The target, a ketosteroid isomerase from Alphaproteobacteria: MTMPKIVASYFEADHRNDADALMDTFTTDAVVDDERSLHQGQEAIRTWWTAAKQASQFVLRPLDVKTDGNVSHVRASVSGAFAGSPITLTHTFTITDEKITKLEIN

The starting binder, a nanobody: QLQLVESGGGLVQAGGSMRLSCAASGTSDIEIMGWHRQAPGKQRELVARITGGSTYYDDSVKGRFTISRDNTKNTVYLQMNSLKVEDTAVYYCAAADSSRVTPFHSGNYYWGQGTQVTVSS

This is the structural model for those sequences.
């Protein structure tokens, strides 16, 4: 299965713990919906991601990808310092102009 | 501290139905309740979640499973219909108070001990 380039860049930046590269994958006004916790805009998303990395040192491993138009559904294994690790969560990316405008995690 | 106890699992024939229950004990204000499952050789994955009256279902169970919550008993249910062999798993109840972060980000979910569901062909 083939993952859109910007989605691959997201997972690569995450794997490297590179916050600047990660934020470069998002549009200026992007939204992360993390289990109905909303983080809107570059500053909020950076804060969310950095806090989550510090709290759990989570590692993402993509398992499969389904793409429908400008939406990609990526099931990813999430492991880290949290109860119930490892767990599979679906990352749903909405892409506009080769940048992520919305990420939903469920 | 919040404790979760699952019940209702067991053996069922393919095409059958089963209802799981999860009772929460404690004084916490529970905002999120849900069911995850772990099949042999696989990781724990979300099946269904209920948050403030909104529901979410994994695509593999949509139309077959129904999550519901009785706030007076602090109990969540999973009604499973049209069961398939691939639904065989340990089913875990999950709950969180006011958490804004997924389990892999904050570890705020409480988990039950799990209940085995086995679907035979």
């Amino acid at each position: 299965m083939t993952m859109p380039k910007i989605v691959a860049s997201y997972f690569e930046a995450d794997h490297r713990n590179d916050a600047d590269a990660l934020m470069d994958t998002f549009t200026t006004d992007a939204v992360v919906d993390d289990e109905r916790s909303l983080h809107q805009g570059q500053e909020a998303i950076r804060t969310w991601w950095t806090a989550a990395k510090q709290a759990s040192q989570f590692v993402l491993r993509p398992l499969d990808v389904k793409t429908d138009g400008n939406v990609s559904h990526v099931r990813a294994s999430v492991s880290g310092a949290f109860a119930g690790s490892p767990i599979t969560l679906t990352h749903t990316f909405t892409i506009t102009d080769e940048k992520i405008t919305k990420l939903e995690i469920n | 501290q919040l404790q979760l106890v699952e019940s209702g699992g067991g053996l069922v024939q393919a095409g059958g139905s089963m209802r799981l229950s999860c009772a929460a004990s404690g004084t916490s204000d529970i905002e999120i309740m849900g069911w995850h499952r772990q099949a042999p050789g696989k990781q724990r994955e979300l099946v269904a979640r209920i948050t403030g009256g909104s529901t979410y279902y994994d695509d593999s169970v949509k139309g077959r499973f129904t999550i519901s919550r009785d706030n007076t008993k602090n109990t969540v249910y999973l009604q499973m219909n049209s069961l398939k062999v691939e639904d065989t798993a340990v089913y875990y109840c999950a709950a969180a108070d006011s958490s804004r972060v997924t389990p892999f980000h904050s570890g705020n979910y409480y988990w039950g001990q799990g209940t085995q569901v086995t679907v035979s062909s």

The site combined a polar patch, where the target's acidic D34 and E35 lay beside R36, with a hydrophobic surface that included F58, V78, F82 and I87. The nanobody met the polar patch with its CDR2 and CDR3 loops, and CDR3 also reached the hydrophobic surface. Its framework took part too: R44 paired backbone to backbone with target T88, E45 formed a salt bridge with target R75, and W111 rested on target A83, G84 and I87.

All structures and outcomes here were computed rather than measured. Residues are numbered sequentially along each chain, without an antibody numbering scheme. Every change was made in the nanobody, and each design was compared with the best so far, called the reference.

H105T+Y109K ranked lower than the starting nanobody. Both positions lie in CDR3, where H105 had hydrogen-bonded to target D34 and Y109 to target E35. A lysine might seem well suited to this acidic patch, but the variant could not be placed reliably on the target, so neither new side chain could be assigned a partner.

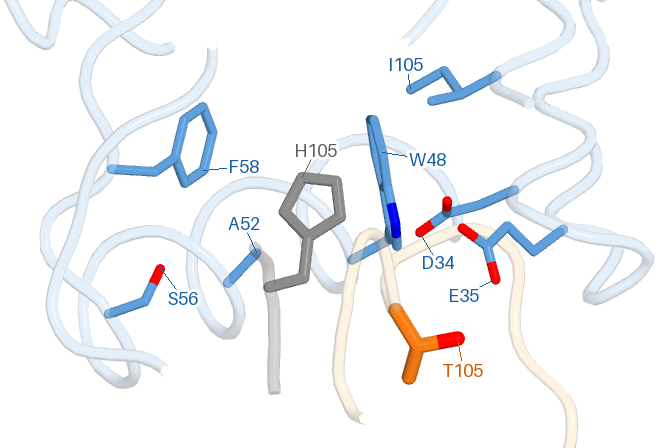
H105T laid onto the reference pose near target D34 and E35, with the old side chain gray, the new one orange and the target's residues blue. These views use one predicted model apiece and draw its polar contacts as dashes; a bond that most other predictions lack is treated as absent in the text.

Y56R+G107Y was predicted to bind more weakly. Y56 in CDR2 had leaned against target N106, while G107 in CDR3 only grazed target F82. The changes replaced an aromatic contact with a flexible charge and put a ring where there had been no side chain. No dependable model of the complex emerged to show which mattered.

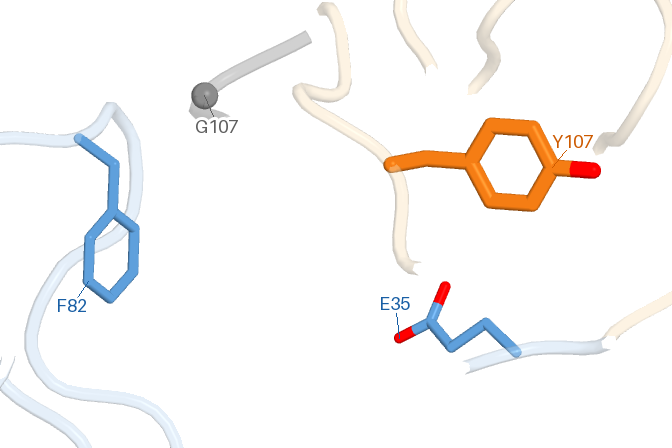
G107Y laid onto the reference pose beside target E35 and F82.

R49Y+F104V was also expected to be a weaker binder. R49 in CDR2 had formed a salt bridge with target E35 and a hydrogen bond to target N106, and F104 in CDR3 had nestled against target F58, V78 and I105. Tyrosine cannot supply the charge, and valine covers less surface than phenylalanine. Either loss was a plausible cause, although the variant's placement was uncertain.

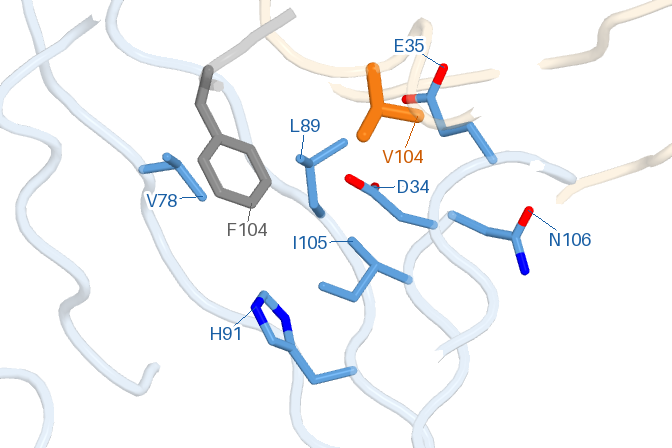
F104V superimposed on the reference pose among target V78, L89 and I105.

H105T+G107W ranked higher and became the reference. Position 105 gave up its hydrogen bond to target D34, and binder F104 lost contact with target I105. However, where glycine had merely brushed F82, W107 lay against target V78, F82 and L89. Burial of the large indole ring probably helped, although its contribution could not be separated from that of the threonine.

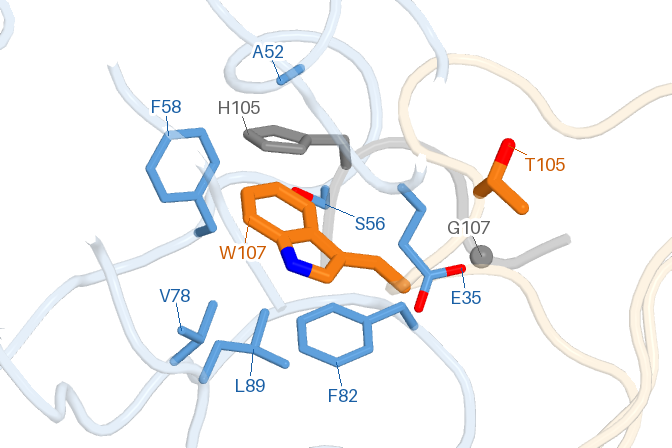
H105T+G107W near target E35, V78, F82 and L89, with the old binder laid onto the new pose.

R49D+T105H was predicted to bind far more weakly than this new reference, and its binding geometry was unresolved. Histidine restored the starting residue at 105, where threonine had made only light contact with target D34 and E35. Aspartate at 49 replaced the salt-bridge partner of E35 with a like charge, which made it the likelier cause.

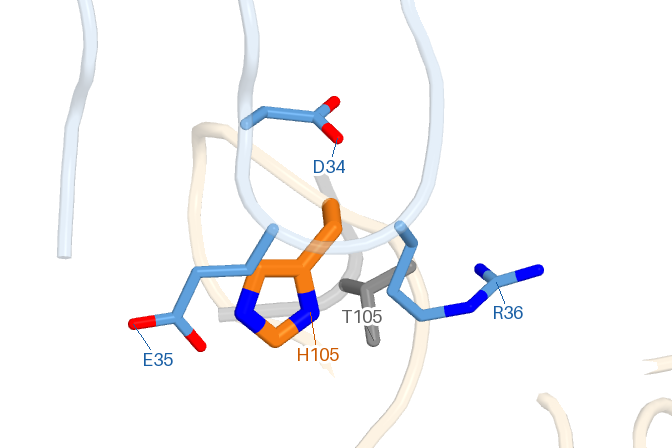
T105H beside target D34, E35 and R36.

I32V+R49S likewise ranked far lower, with no trustworthy pose. The change in CDR1 trimmed a side chain that had scarcely reached target E35. Serine at 49 introduced no repulsion but lacked the reach and charge of arginine, suggesting that simply losing the links to target E35 and N106 was costly.

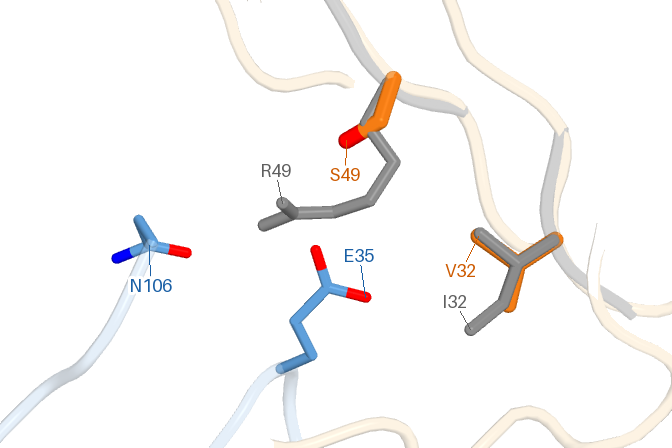
I32V+R49S laid onto the reference pose near target E35 and N106.

S106V was predicted to bind far more tightly and was carried forward. In CDR3, S106 had hydrogen-bonded to target D34 and pressed against E35, whereas valine only skimmed target E35, I87 and L89. The gains appeared in its neighbours: T105 picked up hydrogen bonds to the backbone and side chain of D34, and F104 regained target I105 while leaving A52. Valine may have let the loop settle so that threonine took over the polar role. A residue's own contacts can thus understate its effect.

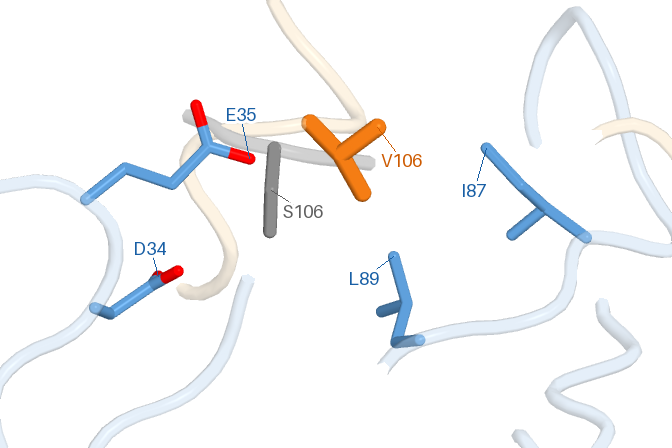
S106V among target D34, E35, I87 and L89.

G52R+T105N was expected to be a weaker binder. Position 52 in CDR2 made no lasting contact with the target as either glycine or arginine. N105 still touched target E35 and bonded to the backbone of D34, but lacked the other hydrogen bonds that threonine had made to that aspartate. The thinner network could explain the decline, though an indirect effect of R52 remained possible.

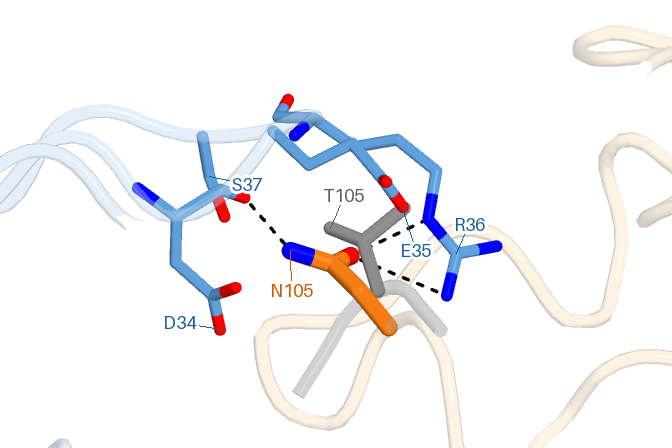
T105N alongside target D34, E35, R36 and S37.

The single change E31K ranked lower. E31 in CDR1 had been just within reach of target R36, whereas lysine found no stable partner, and binder S54 gained a hydrogen bond to R36. These contacts explained little. Reversing the charge may have removed a loose attraction to the arginine.

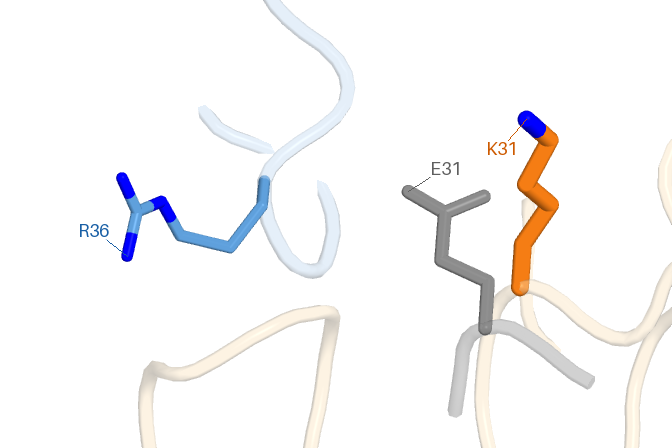
E31K near target R36.

E31K+T105Q ranked about level with the reference, which was retained. K31 again stayed clear of the target, and binder K42 came near the like charge of target R75. Q105 kept the hydrogen bond from its own backbone to target D34 and traded threonine's other bonds for broader packing across D34, E35 and S37. Since E31K alone had ranked lower, glutamine appeared to offset its cost.

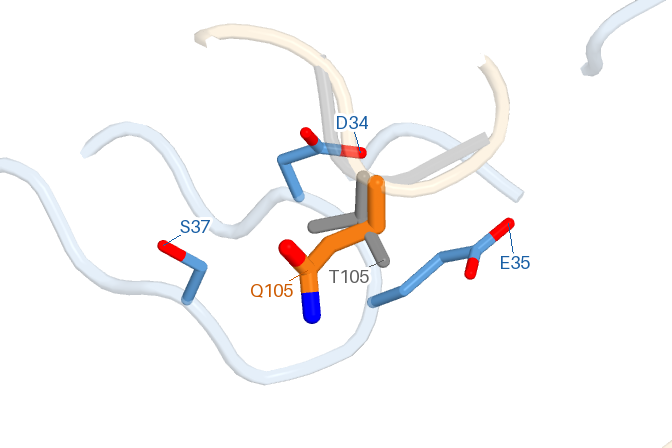
T105Q alongside target D34, E35 and S37.

R49I+P103E was expected to be a far weaker binder and could not be positioned with confidence. Isoleucine removed the charge that had paired with target E35. P103 in CDR3 had fitted against a target helix, touching A51 and A52 and making a backbone hydrogen bond to W48. Glutamate would loosen the loop and bring a charge to that nonpolar surface, so both changes may have done harm.

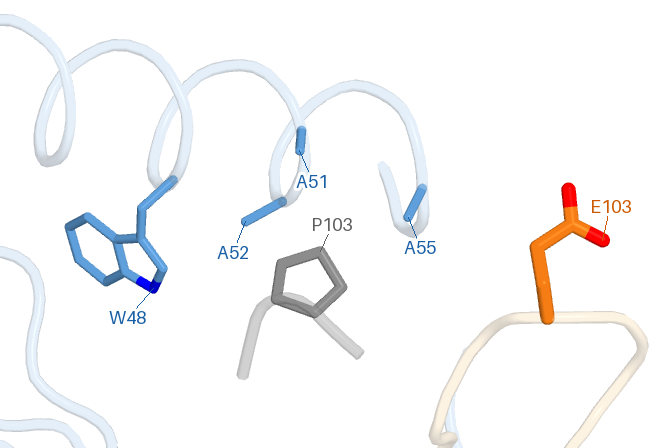
P103E laid onto the reference pose beside target W48, A51, A52 and A55.

E31D+P103L+Y109E also ranked far lower, without a reliable pose. Aspartate kept the charge near target R36 on a shorter side chain. Leucine preserved the hydrophobic character of P103 at the helix but not its rigid ring, and E109 replaced a hydrogen-bond donor to target E35 with another acid. The latter two changes seemed the more disruptive, although neither was tested alone.

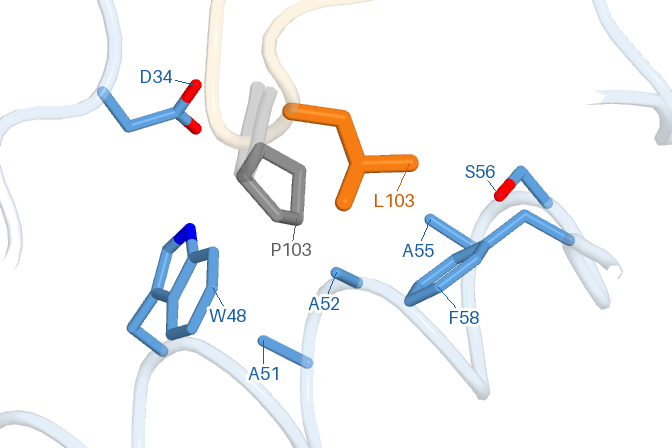
P103L near target W48, A51, A52 and A55.

V106F+Y109M was predicted to bind more weakly. F106 lay against target D34, a poor partner for a phenyl ring, in place of valine's light contacts with E35, I87 and L89. M109 lost the hydrogen bond to target E35 and only grazed A83. Binder H36 gained contact with target I87, but P103 and F104 each lost some packing and T105 lost its backbone bond to D34, suggesting that CDR3 had been displaced.

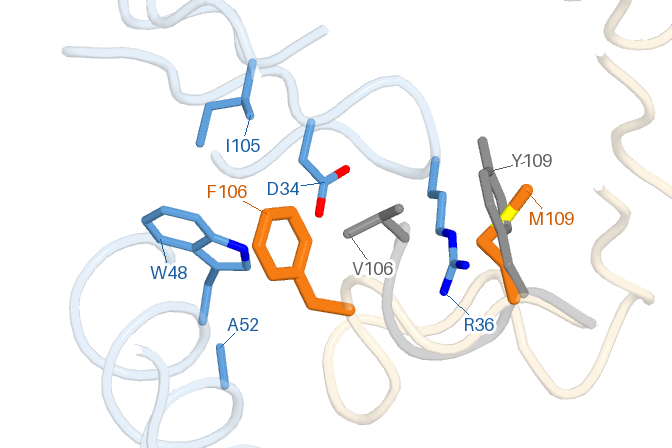
V106F+Y109M near target D34, W48, A52 and I105, with the old binder laid onto the new pose.

T105H+W107S left predicted binding essentially unchanged and was not adopted. H105 retained the bond from its backbone to target D34, lost threonine's other hydrogen bonds, and rested on E35 and S37. In the reference, W107 covered target A52, S56, F58 and F82, while serine reached only F82. Binder F104 shifted from target W48 to V78, and V106 closed onto target L89. Neighbouring residues could apparently make up for the missing indole.

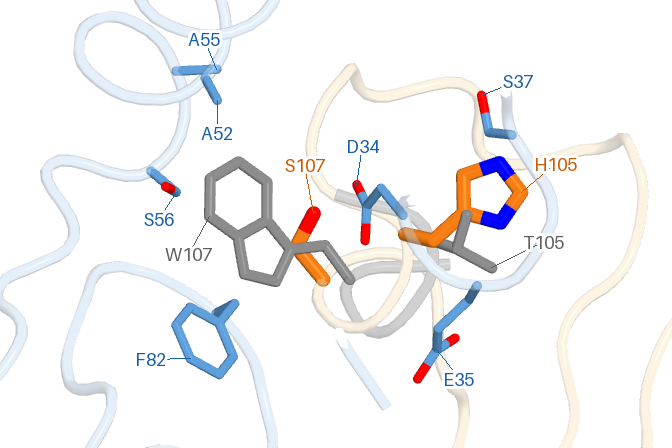
T105H+W107S with target D34, E35, S37, A52, S56 and F82.

I32W+G52A ranked lower. Despite its size, W32 made only the same glancing contact with target E35 as isoleucine, and position 52 still had no steady partner. F104 and V106 gained hydrophobic contacts, but binder L46 and Y56 came away from target N106, and R49 no longer lay against E35. The losses on that side of the interface may have outweighed the gains in CDR3.

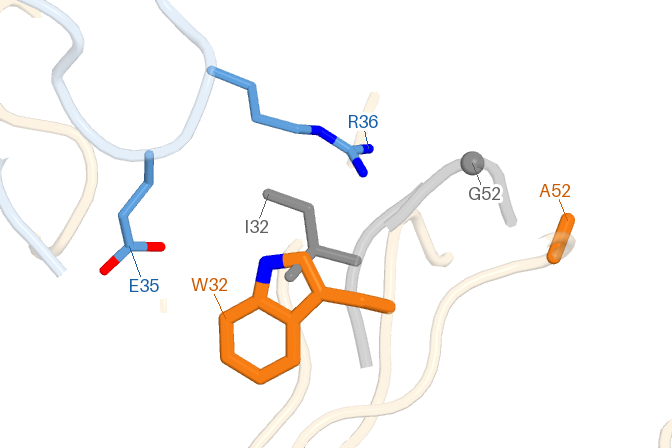
I32W+G52A near target E35 and R36.

T105S+V106P+W107S was expected to be a weaker binder. S105 preserved much of threonine's hydrogen bonding but lost the bond from its own backbone to target D34. P106 settled on target F82 and L89, S107 scarcely met F82, and F104 exchanged target W48 and I105 for A52 and S56. Serine at 107 had been tolerated beside H105, so a backbone altered at 105 and 106 was a reasonable suspect.

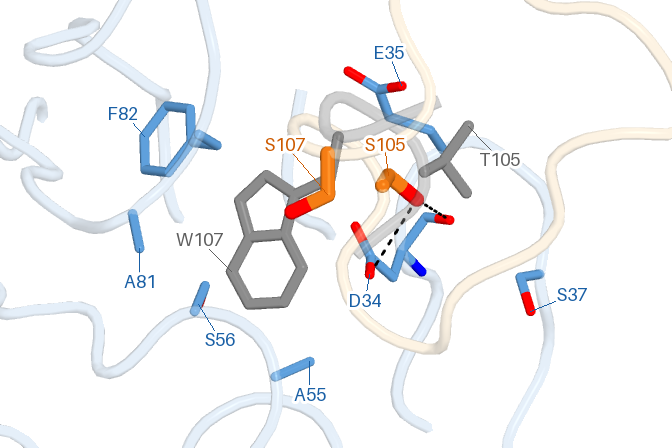
T105S+W107S near target D34, E35, S56 and F82.

I32K+V106K+W107G was predicted to bind more tightly and became the reference. Where isoleucine and valine had only brushed target E35, both lysines formed salt bridges with it. K32 also hydrogen-bonded to the E35 backbone, and K106 lay along target I87 and L89, as its long aliphatic stem allows. G107 gave up the tryptophan's packing, while P103 reached target A55 and F104 moved to V78 from W48 and I105. The new charge pairs plausibly outweighed both the lost ring and the approach of binder K42 to target R75, though no change was isolated.

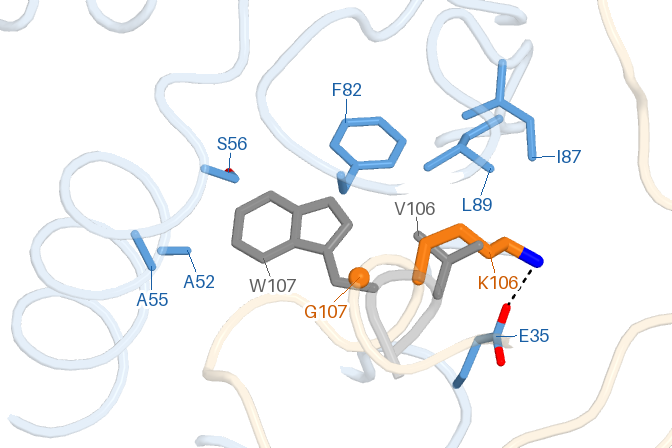
V106K+W107G among target E35, F82, I87 and L89.

This last design was the best overall and ranked far higher than the start. It carried I32K+H105T+S106K, with position 107 back at its original glycine.

Its sequence: QLQLVESGGGLVQAGGSMRLSCAASGTSDIEKMGWHRQAPGKQRELVARITGGSTYYDDSVKGRFTISRDNTKNTVYLQMNSLKVEDTAVYYCAAADSSRVTPFTKGNYYWGQGTQVTVSS

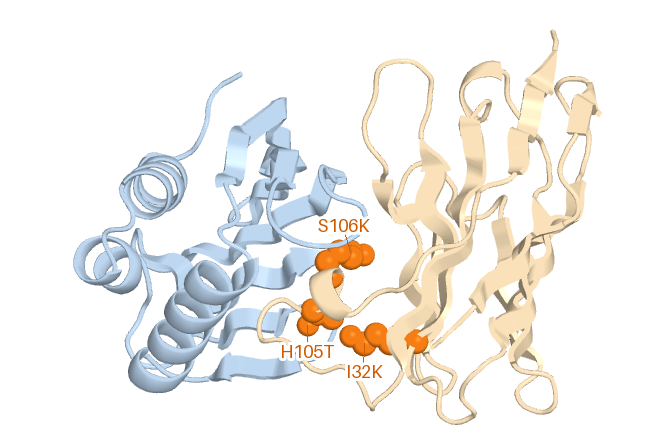
The whole final complex, with the target pale blue, the nanobody pale orange and the side chains that differ from the start as orange spheres.

The predictions favored a binder that surrounded target E35 with positive charges and hydrogen-bond donors, here K32, R49, K106 and Y109. At binder position 105 they favored a polar residue whose backbone could bond to target D34: threonine served, and glutamine and histidine were tolerated in combinations. Nonpolar contact came from P103 on the target helix and F104 on target V78, F82 and L89, with framework Q43, R44, E45 and W111 holding the neighbouring strands and loop. Positions 106 and 107 were best chosen together, since valine with tryptophan and lysine with glycine both appeared in improved designs.

The predictions disfavored every design that replaced R49, P103, F104, Y56 or Y109, although those changes always came with others. They also argued against acids facing E35, against E31K alone and, more tentatively, against bulky rings at 32 or 106 and proline at 106, where new packing came at the expense of established contacts.